# Mutations in a nanobody against a DUF7344 protein

The target is a DUF7344 domain-containing protein from Halobacteria.

Target sequence: MKTDTLPNQGGVKRPSLTPNTTFRLLLDERRRQLLRTLTQSVGTHTVTDLVDHLQILEGPATPRGEVECSLLHVHLPILEEAGVVQYDTTVGTVKTTEKARSLDPYLELAAPHDR

Starting nanobody, numbered sequentially along the chain: QVQLVESGGGSVQAGGSLRLSCAASGRVSGIQDMAWFRQAPGKERENVAVIVPASGKTYYAESVKGRFTISRDNAKNTVYLQMNSLKPEDTAVYYCAAIVIFVLPGGKTKVEIYWGQGTQVTVSS

Co-folded model of the target and the binder:
């Protein structure tokens, strides 16, 4: 997956994604919930904290290992490649970027149909 | 902004029962989900039960289904975990957790997870 950034000429702030990348990021329900957790929570998050959030929201029948594995190997890599999160693999922390804010309207629109 | 206090932990023999309580205080009107987690020594913590206060729906891990019951006092912001038929494998520190939504200026929401300090449950053979 290539990084999806609109051209930024002349120093104008452009925290947006192409439509194709936006919809790709939004296709997966767990990824949408992860994004909501990240954009609606204060500060930097650990992978452990994100797994706790998702376990509560998905319910305890989903094994913790499945949630954690999908975050580490599928969702966080996709979000980092798109420039939506900064994932520090050494410390195990995740932080959103300005690009993540462009997803907020879509996450709000989908929320009544998720969970 | 939300405080969670667990109580009711202790030691029991296998086959016994315990009831844990989690009292929530502070800005509790935004609580969306309440949950119990447990962490045994050397293991990652696991979610064992969830209750959604608005609907009363409950969810359980397979390992505790049929033995544990999560419930809520509707007049209080207190959640309980009734643990029956306890096994040595249930030995862990049990933590209460809550997902809380706050409304910020401009109508945007903020979601936080809050944790209690934990209460020890020890089940001996």
């Amino acid at each position: 997956m290539k990084t999806d950034t609109l051209p930024n000429q002349g120093g104008v702030k452009r925290p947006s994604l192409t439509p194709n990348t936006t919809f790709r990021l939004l296709l997966d329900e767990r990824r949408r919930q992860l994004l909501r957790t990240l954009t609606q929570s204060v500060g930097t998050h650990t992978v452990t904290d994100l797994v706790d959030h998702l376990q509560i929201l998905e319910g305890p029948a989903t094994p913790r290992g499945e949630v954690e594995c999908s975050l580490l190997h599928v969702h966080l890599p996709i979000l980092e490649e798109a420039g939506v999160v900064q994932y520090d693999t050494t410390v195990g922390t995740v932080k959103t970027t300005e690009k993540a804010r462009s997803l907020d309207p879509y996450l709000e629109l989908a929320a009544p149909h998720d969970r | 902004q939300v405080q969670l206090v667990e109580s009711g932990g202790g030691s029991v023999q296998a086959g016994g029962s315990l009831r844990l309580s989690c009292a929530a205080s502070g800005r509790v009107s935004g609580i969306q989900d309440m949950a119990w987690f447990r962490q045994a020594p050397g293991k990652e913590r696991e979610n064992v039960a969830v209750i959604v206060p608005a609907s009363g729906k409950t969810y359980y891990a397979e390992s505790v289904k049929g033995r544990f019951t999560i419930s809520r006092d509707n007049a209080k912001n207190t959640v309980y975990l009734q643990m029956n038929s306890l096994k040595p494998e249930d030995t862990a520190v049990y933590y209460c957790a809550a997902i809380v939504i706050f409304v910020l200026p401009g109508g945007k929401t903020k979601v936080e997870i809050y944790w209690g300090q934990g209460t020890q449950v020890t089940v001996s053979s």

All structures and changes in binding described here are computed predictions, not measurements.

## D33S + V50I

The first design, D33S + V50I, scores far below the starting nanobody, its parent. In the parent, D33 in CDR1 forms a salt bridge with target R115, V50 in CDR2 rests on target P60, and both touch target I56. The variant cannot be placed reliably on the target, so its contacts cannot explain the loss.

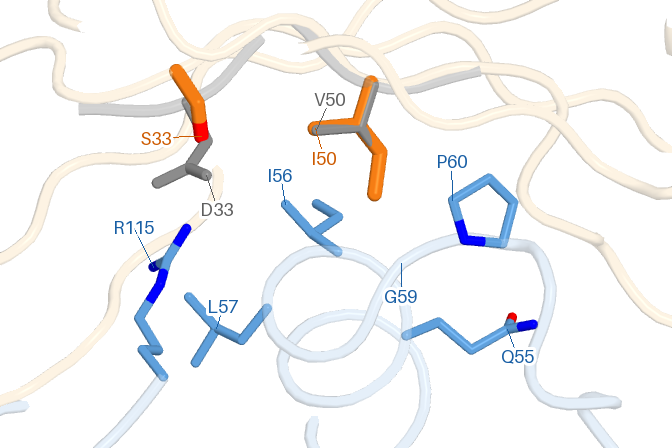
D33S + V50I laid onto the parent's pose, with old side chains gray, new ones orange and target residues, including I56, P60 and R115, blue. Dashes in these pictures mark polar contacts in a single prediction; only those that persist from model to model count as bonds in the text.

## I99L + K108R

Predicted binding is improved by I99L + K108R, both in CDR3. Leucine keeps isoleucine's hydrophobic contacts with target I56 and L57. Binder K108 pairs with target D104 but lies near the like-charged target R101, whereas arginine hydrogen-bonds to the backbone of target T39. Binder A61 also gains contact with target P60. Either altered packing or the new bond could account for the gain, and this design becomes the parent.

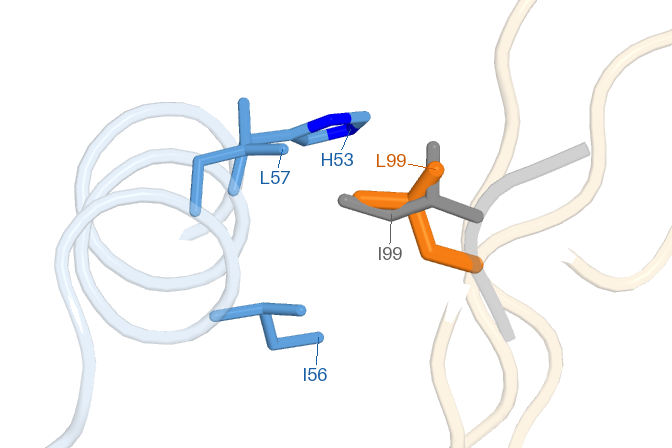
I99L beside target H53, I56 and L57.

## K110R

With K110R in CDR3, predicted binding is essentially unchanged. Lysine only grazes target Q40, while arginine lies against target V42. The added contact apparently contributes little by itself, and the parent is retained.

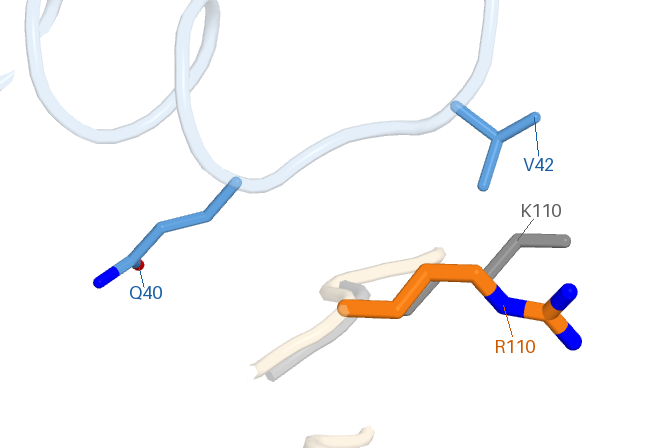
K110R with target Q40 and V42.

## V52A + Y59W + T109Y + E112Y

Combining V52A + Y59W + T109Y + E112Y has a strongly negative predicted effect. In the parent's CDR2, Y59 lies on target P60 and V52 brushes target R115; in CDR3, T109 and E112 just reach target Q40 and H53, respectively. No dependable binding mode emerges for the variant. Three enlarged side chains may be hard to accommodate, but the cause is unresolved and the design is dropped.

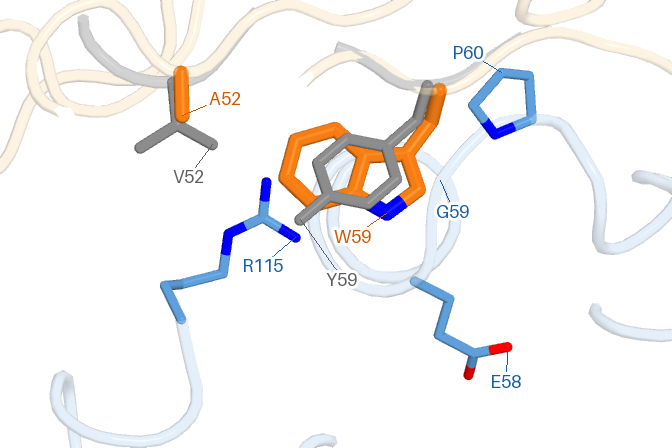
V52A + Y59W near target E58, G59, P60 and R115.

## K110L + I113S

The CDR3 design K110L + I113S is inferior to the parent by the score. Leucine expands lysine's marginal contact to cover target Q40, S41 and V42, and binder E112 gains a hydrogen bond to the backbone of target V42. Serine, however, gives up isoleucine's packing against target D52, H53 and I56, while binder A61 and V111 lose theirs against target P60 and Q40. A small polar residue at 113 probably leaves the target helix poorly covered. Neither mutation is kept.

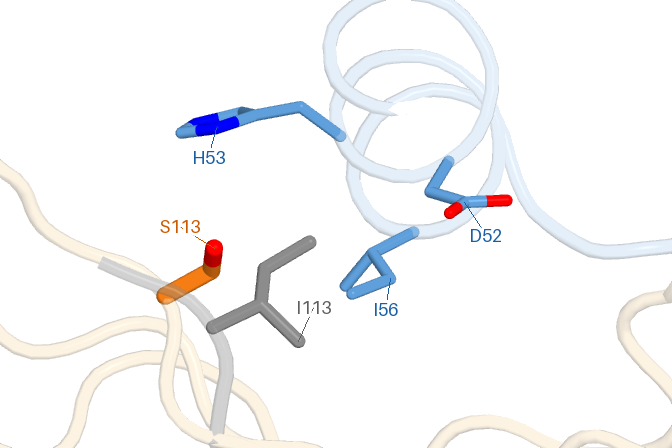
I113S facing target D52, H53 and I56.

## D33R

Predicted affinity is higher with D33R in CDR1. Aspartate touches target I56 and pairs with target R115. Arginine forfeits that salt bridge, but packs against both target I56 and L57 and hydrogen-bonds to their backbone. These residues end a helix, where exposed carbonyl oxygens suit a positively charged hydrogen-bond donor, which plausibly explains the gain. D33R is carried forward.

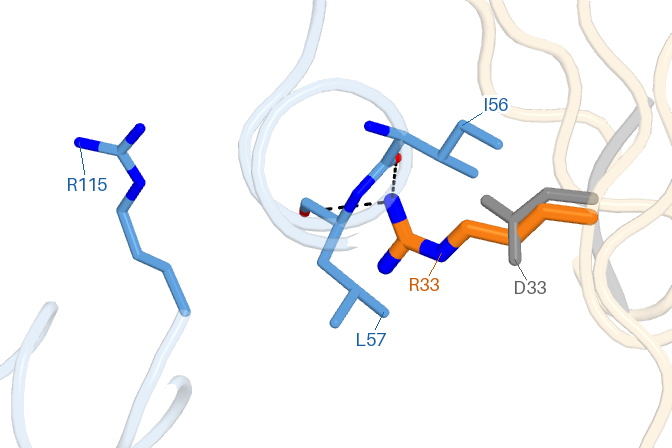
D33R among target I56, L57 and R115.

## Y59H + K110L

Y59H + K110L scores about level with the new parent. Histidine preserves the contact that tyrosine makes from CDR2 to target P60, and leucine in CDR3 trades a glancing approach to target Q40 for packing against target V42. One ring seems able to replace another at 59, but the parent stands.

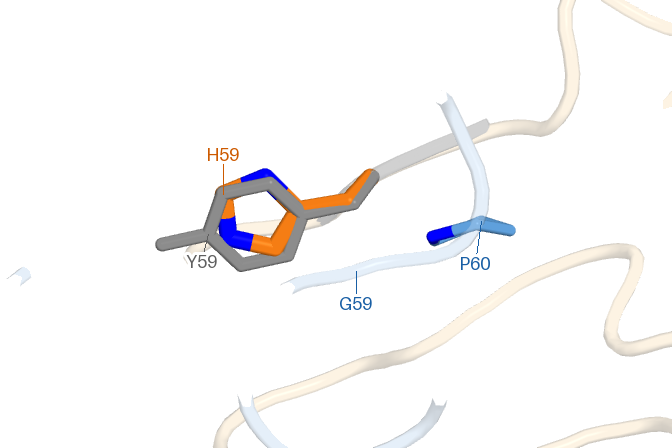
Y59H next to target G59 and P60.

## V111I

The predicted effect of V111I in CDR3 is negligible. Both residues pack against target Q40, share a backbone-to-backbone hydrogen bond with it, and bond through their backbone to target S41. Main-chain bonds would be expected to gain little from an extra side-chain carbon. The parent is unaltered.

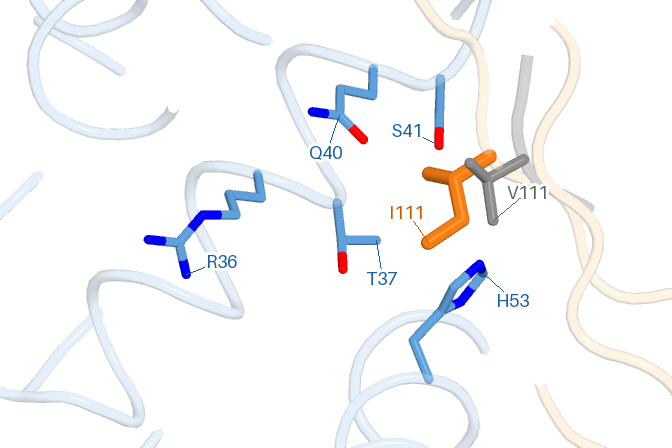
V111I with target R36, T37, Q40, S41 and H53.

## A35W

A35W sharply reduces predicted binding. The CDR1 alanine makes only slight contact with target I56, and the tryptophan variant yields no trustworthy complex. The likely reading is that there is room here for a methyl group but not an indole ring, so alanine stays.

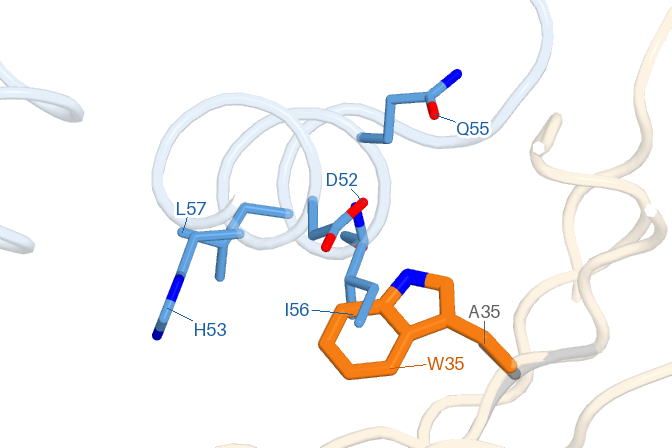
A35W laid onto the parent's pose, by target D52, H53, Q55, I56 and L57.

## Y59K + L99K

For Y59K + L99K, predicted affinity is lower than the parent's. Binder K59 still reaches target P60, but K99 touches only target I56, where leucine also covers target L57. Binder R33 loses its hydrogen bond to the backbone of target I56 as well. A charge on this hydrophobic patch is probably costly, although removing the ring at 59 may contribute. Both mutations are discarded.

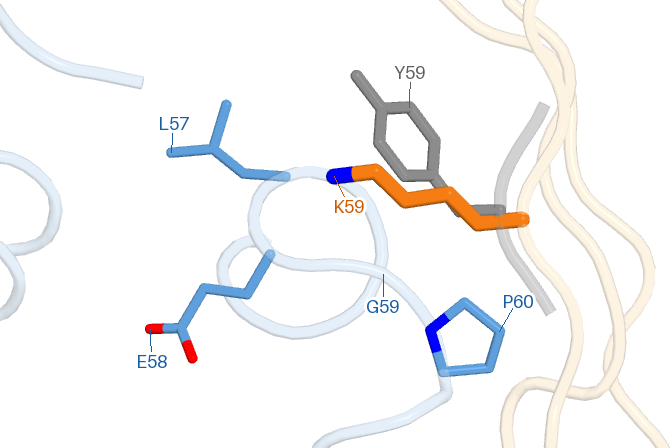
Y59K alongside target L57, E58, G59 and P60.

## A97M

The A97M design scores far below the parent. At the base of CDR3, alanine scarcely meets target I56, whereas methionine presses against target D52 and I56. Binder F37 and I113 lose their packing on target I56, and binder N47 its packing on target Q55. New hydrogen bonds from binder N47 and R108 to the backbone of target Q55 and T39 do not compensate. The longer side chain appears to displace its neighbours from the helix, and it is not adopted.

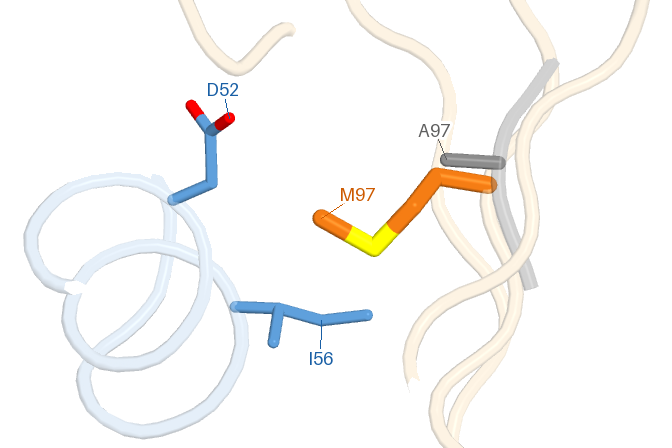
A97M against target D52 and I56.

## I101V

Shortening a CDR3 side chain through I101V leaves predicted binding much the same. Neither residue makes a lasting contact with the target, which probably explains the indifference. Binder R108 gains a hydrogen bond to the backbone of target T39 without evident benefit, and the parent remains.

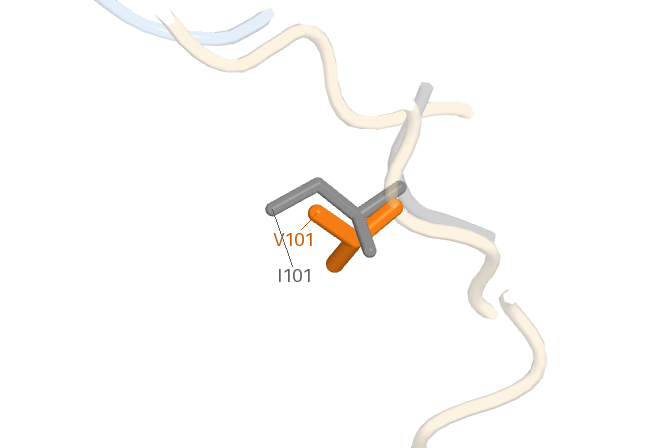
I101V, with no target residue close enough to be drawn.

## Y59L + L104T + R108Y + T109G

Predicted binding is reduced by Y59L + L104T + R108Y + T109G. Binder position 59 shifts its contact from target P60 to G59, and position 104 has no stable contact in either form. Tyrosine at 108 removes a positive charge near target R101 but only skims target Q40, while glycine at 109, like threonine, makes marginal contact. Binder V111 loses its main-chain hydrogen bond with target Q40, perhaps because glycine loosens CDR3. No single cause is isolated, and the set is rejected.

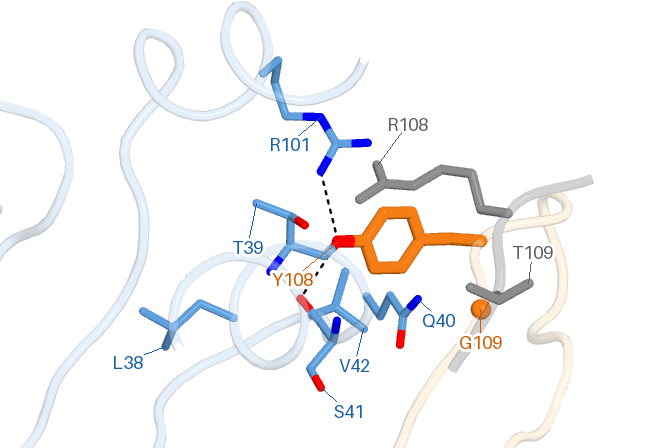
R108Y + T109G near target T39, Q40, S41, V42 and R101.

## L99H + K110R + V111I + I113L

Together, L99H + K110R + V111I + I113L have a positive predicted effect. Within CDR3, H99 maintains the contacts with target I56 and L57, and L113 those with target D52, H53 and I56. Binder R110 now lies on target V42. Binder I111 extends its packing to target R36 and keeps the main-chain bond with target Q40, though not the bond to target S41.

K110R and V111I are each neutral on earlier parents, so the gain may come from a closer fit at 99 or 113, or from the combination. All four mutations enter the parent.

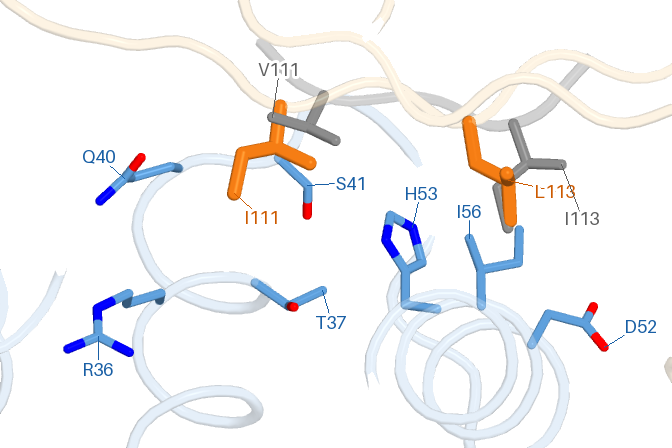
V111I + I113L with target R36, Q40, D52, H53 and I56.

## Y59F

Y59F makes no appreciable difference to predicted affinity. Phenylalanine sits on target P60 as tyrosine does, suggesting that the hydroxyl is dispensable. Binder H99 loses contact with target I56 at no apparent cost. Tyrosine is retained.

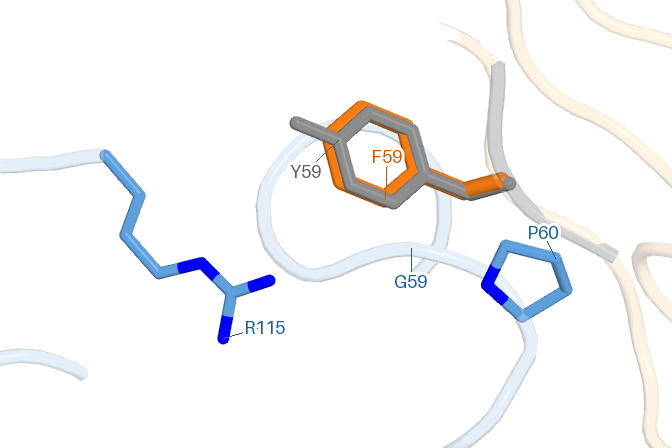
Y59F near target G59, P60 and R115.

## R33I + R110P

By the score, R33I + R110P is greatly inferior to the parent. Isoleucine still covers target I56 and L57, but its side chain cannot hydrogen-bond to their backbone. Proline gives up target V42 for a faint contact with target Q40, and the nanobody shifts on the target. Lost bonds at the helix end, a constrained CDR3 backbone or both could be responsible, and neither mutation is kept.

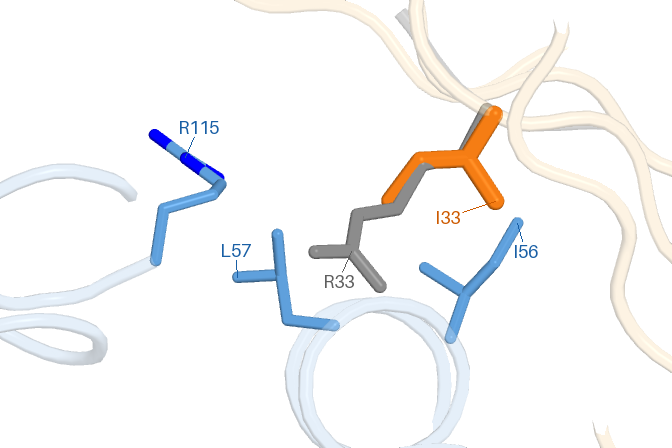
R33I beside target I56, L57 and R115.

## D33R + I99H + K108R + K110R + V111I + I113L

The best design overall carries D33R + I99H + K108R + K110R + V111I + I113L, with position 99 changed by way of leucine. It scores far above the starting nanobody, and its interface is modelled with confidence.

Final sequence: QVQLVESGGGSVQAGGSLRLSCAASGRVSGIQRMAWFRQAPGKERENVAVIVPASGKTYYAESVKGRFTISRDNAKNTVYLQMNSLKPEDTAVYYCAAHVIFVLPGGRTRIELYWGQGTQVTVSS

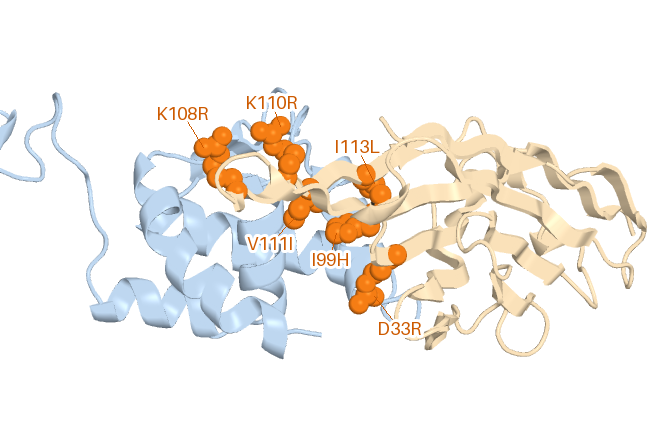
The final complex, with the target pale blue, the nanobody pale orange and side chains that differ from the start as orange spheres.

The predictions favor a binder that closely covers the target helix around D52, I56 and L57. At binder position 33 they prefer arginine, which combines packing with hydrogen bonds to the helix end and is the only mutation to improve predicted binding when tested alone. Leucine or histidine suits position 99, and leucine or isoleucine suits 113. The framework contributes contacts never tested by mutation: binder F37 and W115 lie against the helix, while binder E44 and R45 form salt bridges with target R64 and D52.

Beside the helix, the favored designs keep a tyrosine, phenylalanine or histidine ring at binder position 59 against target P60, and valine or isoleucine at 111 with its backbone bonded to target Q40. Position 110 tolerates lysine, arginine or leucine.

The clearest thing to avoid is bulk at binder positions 35 and 97, where alanine scores far above the larger residue tried. Lysine at 99, serine at 113, glycine at 109 and proline at 110 also look unfavorable, although each is tested only in combination.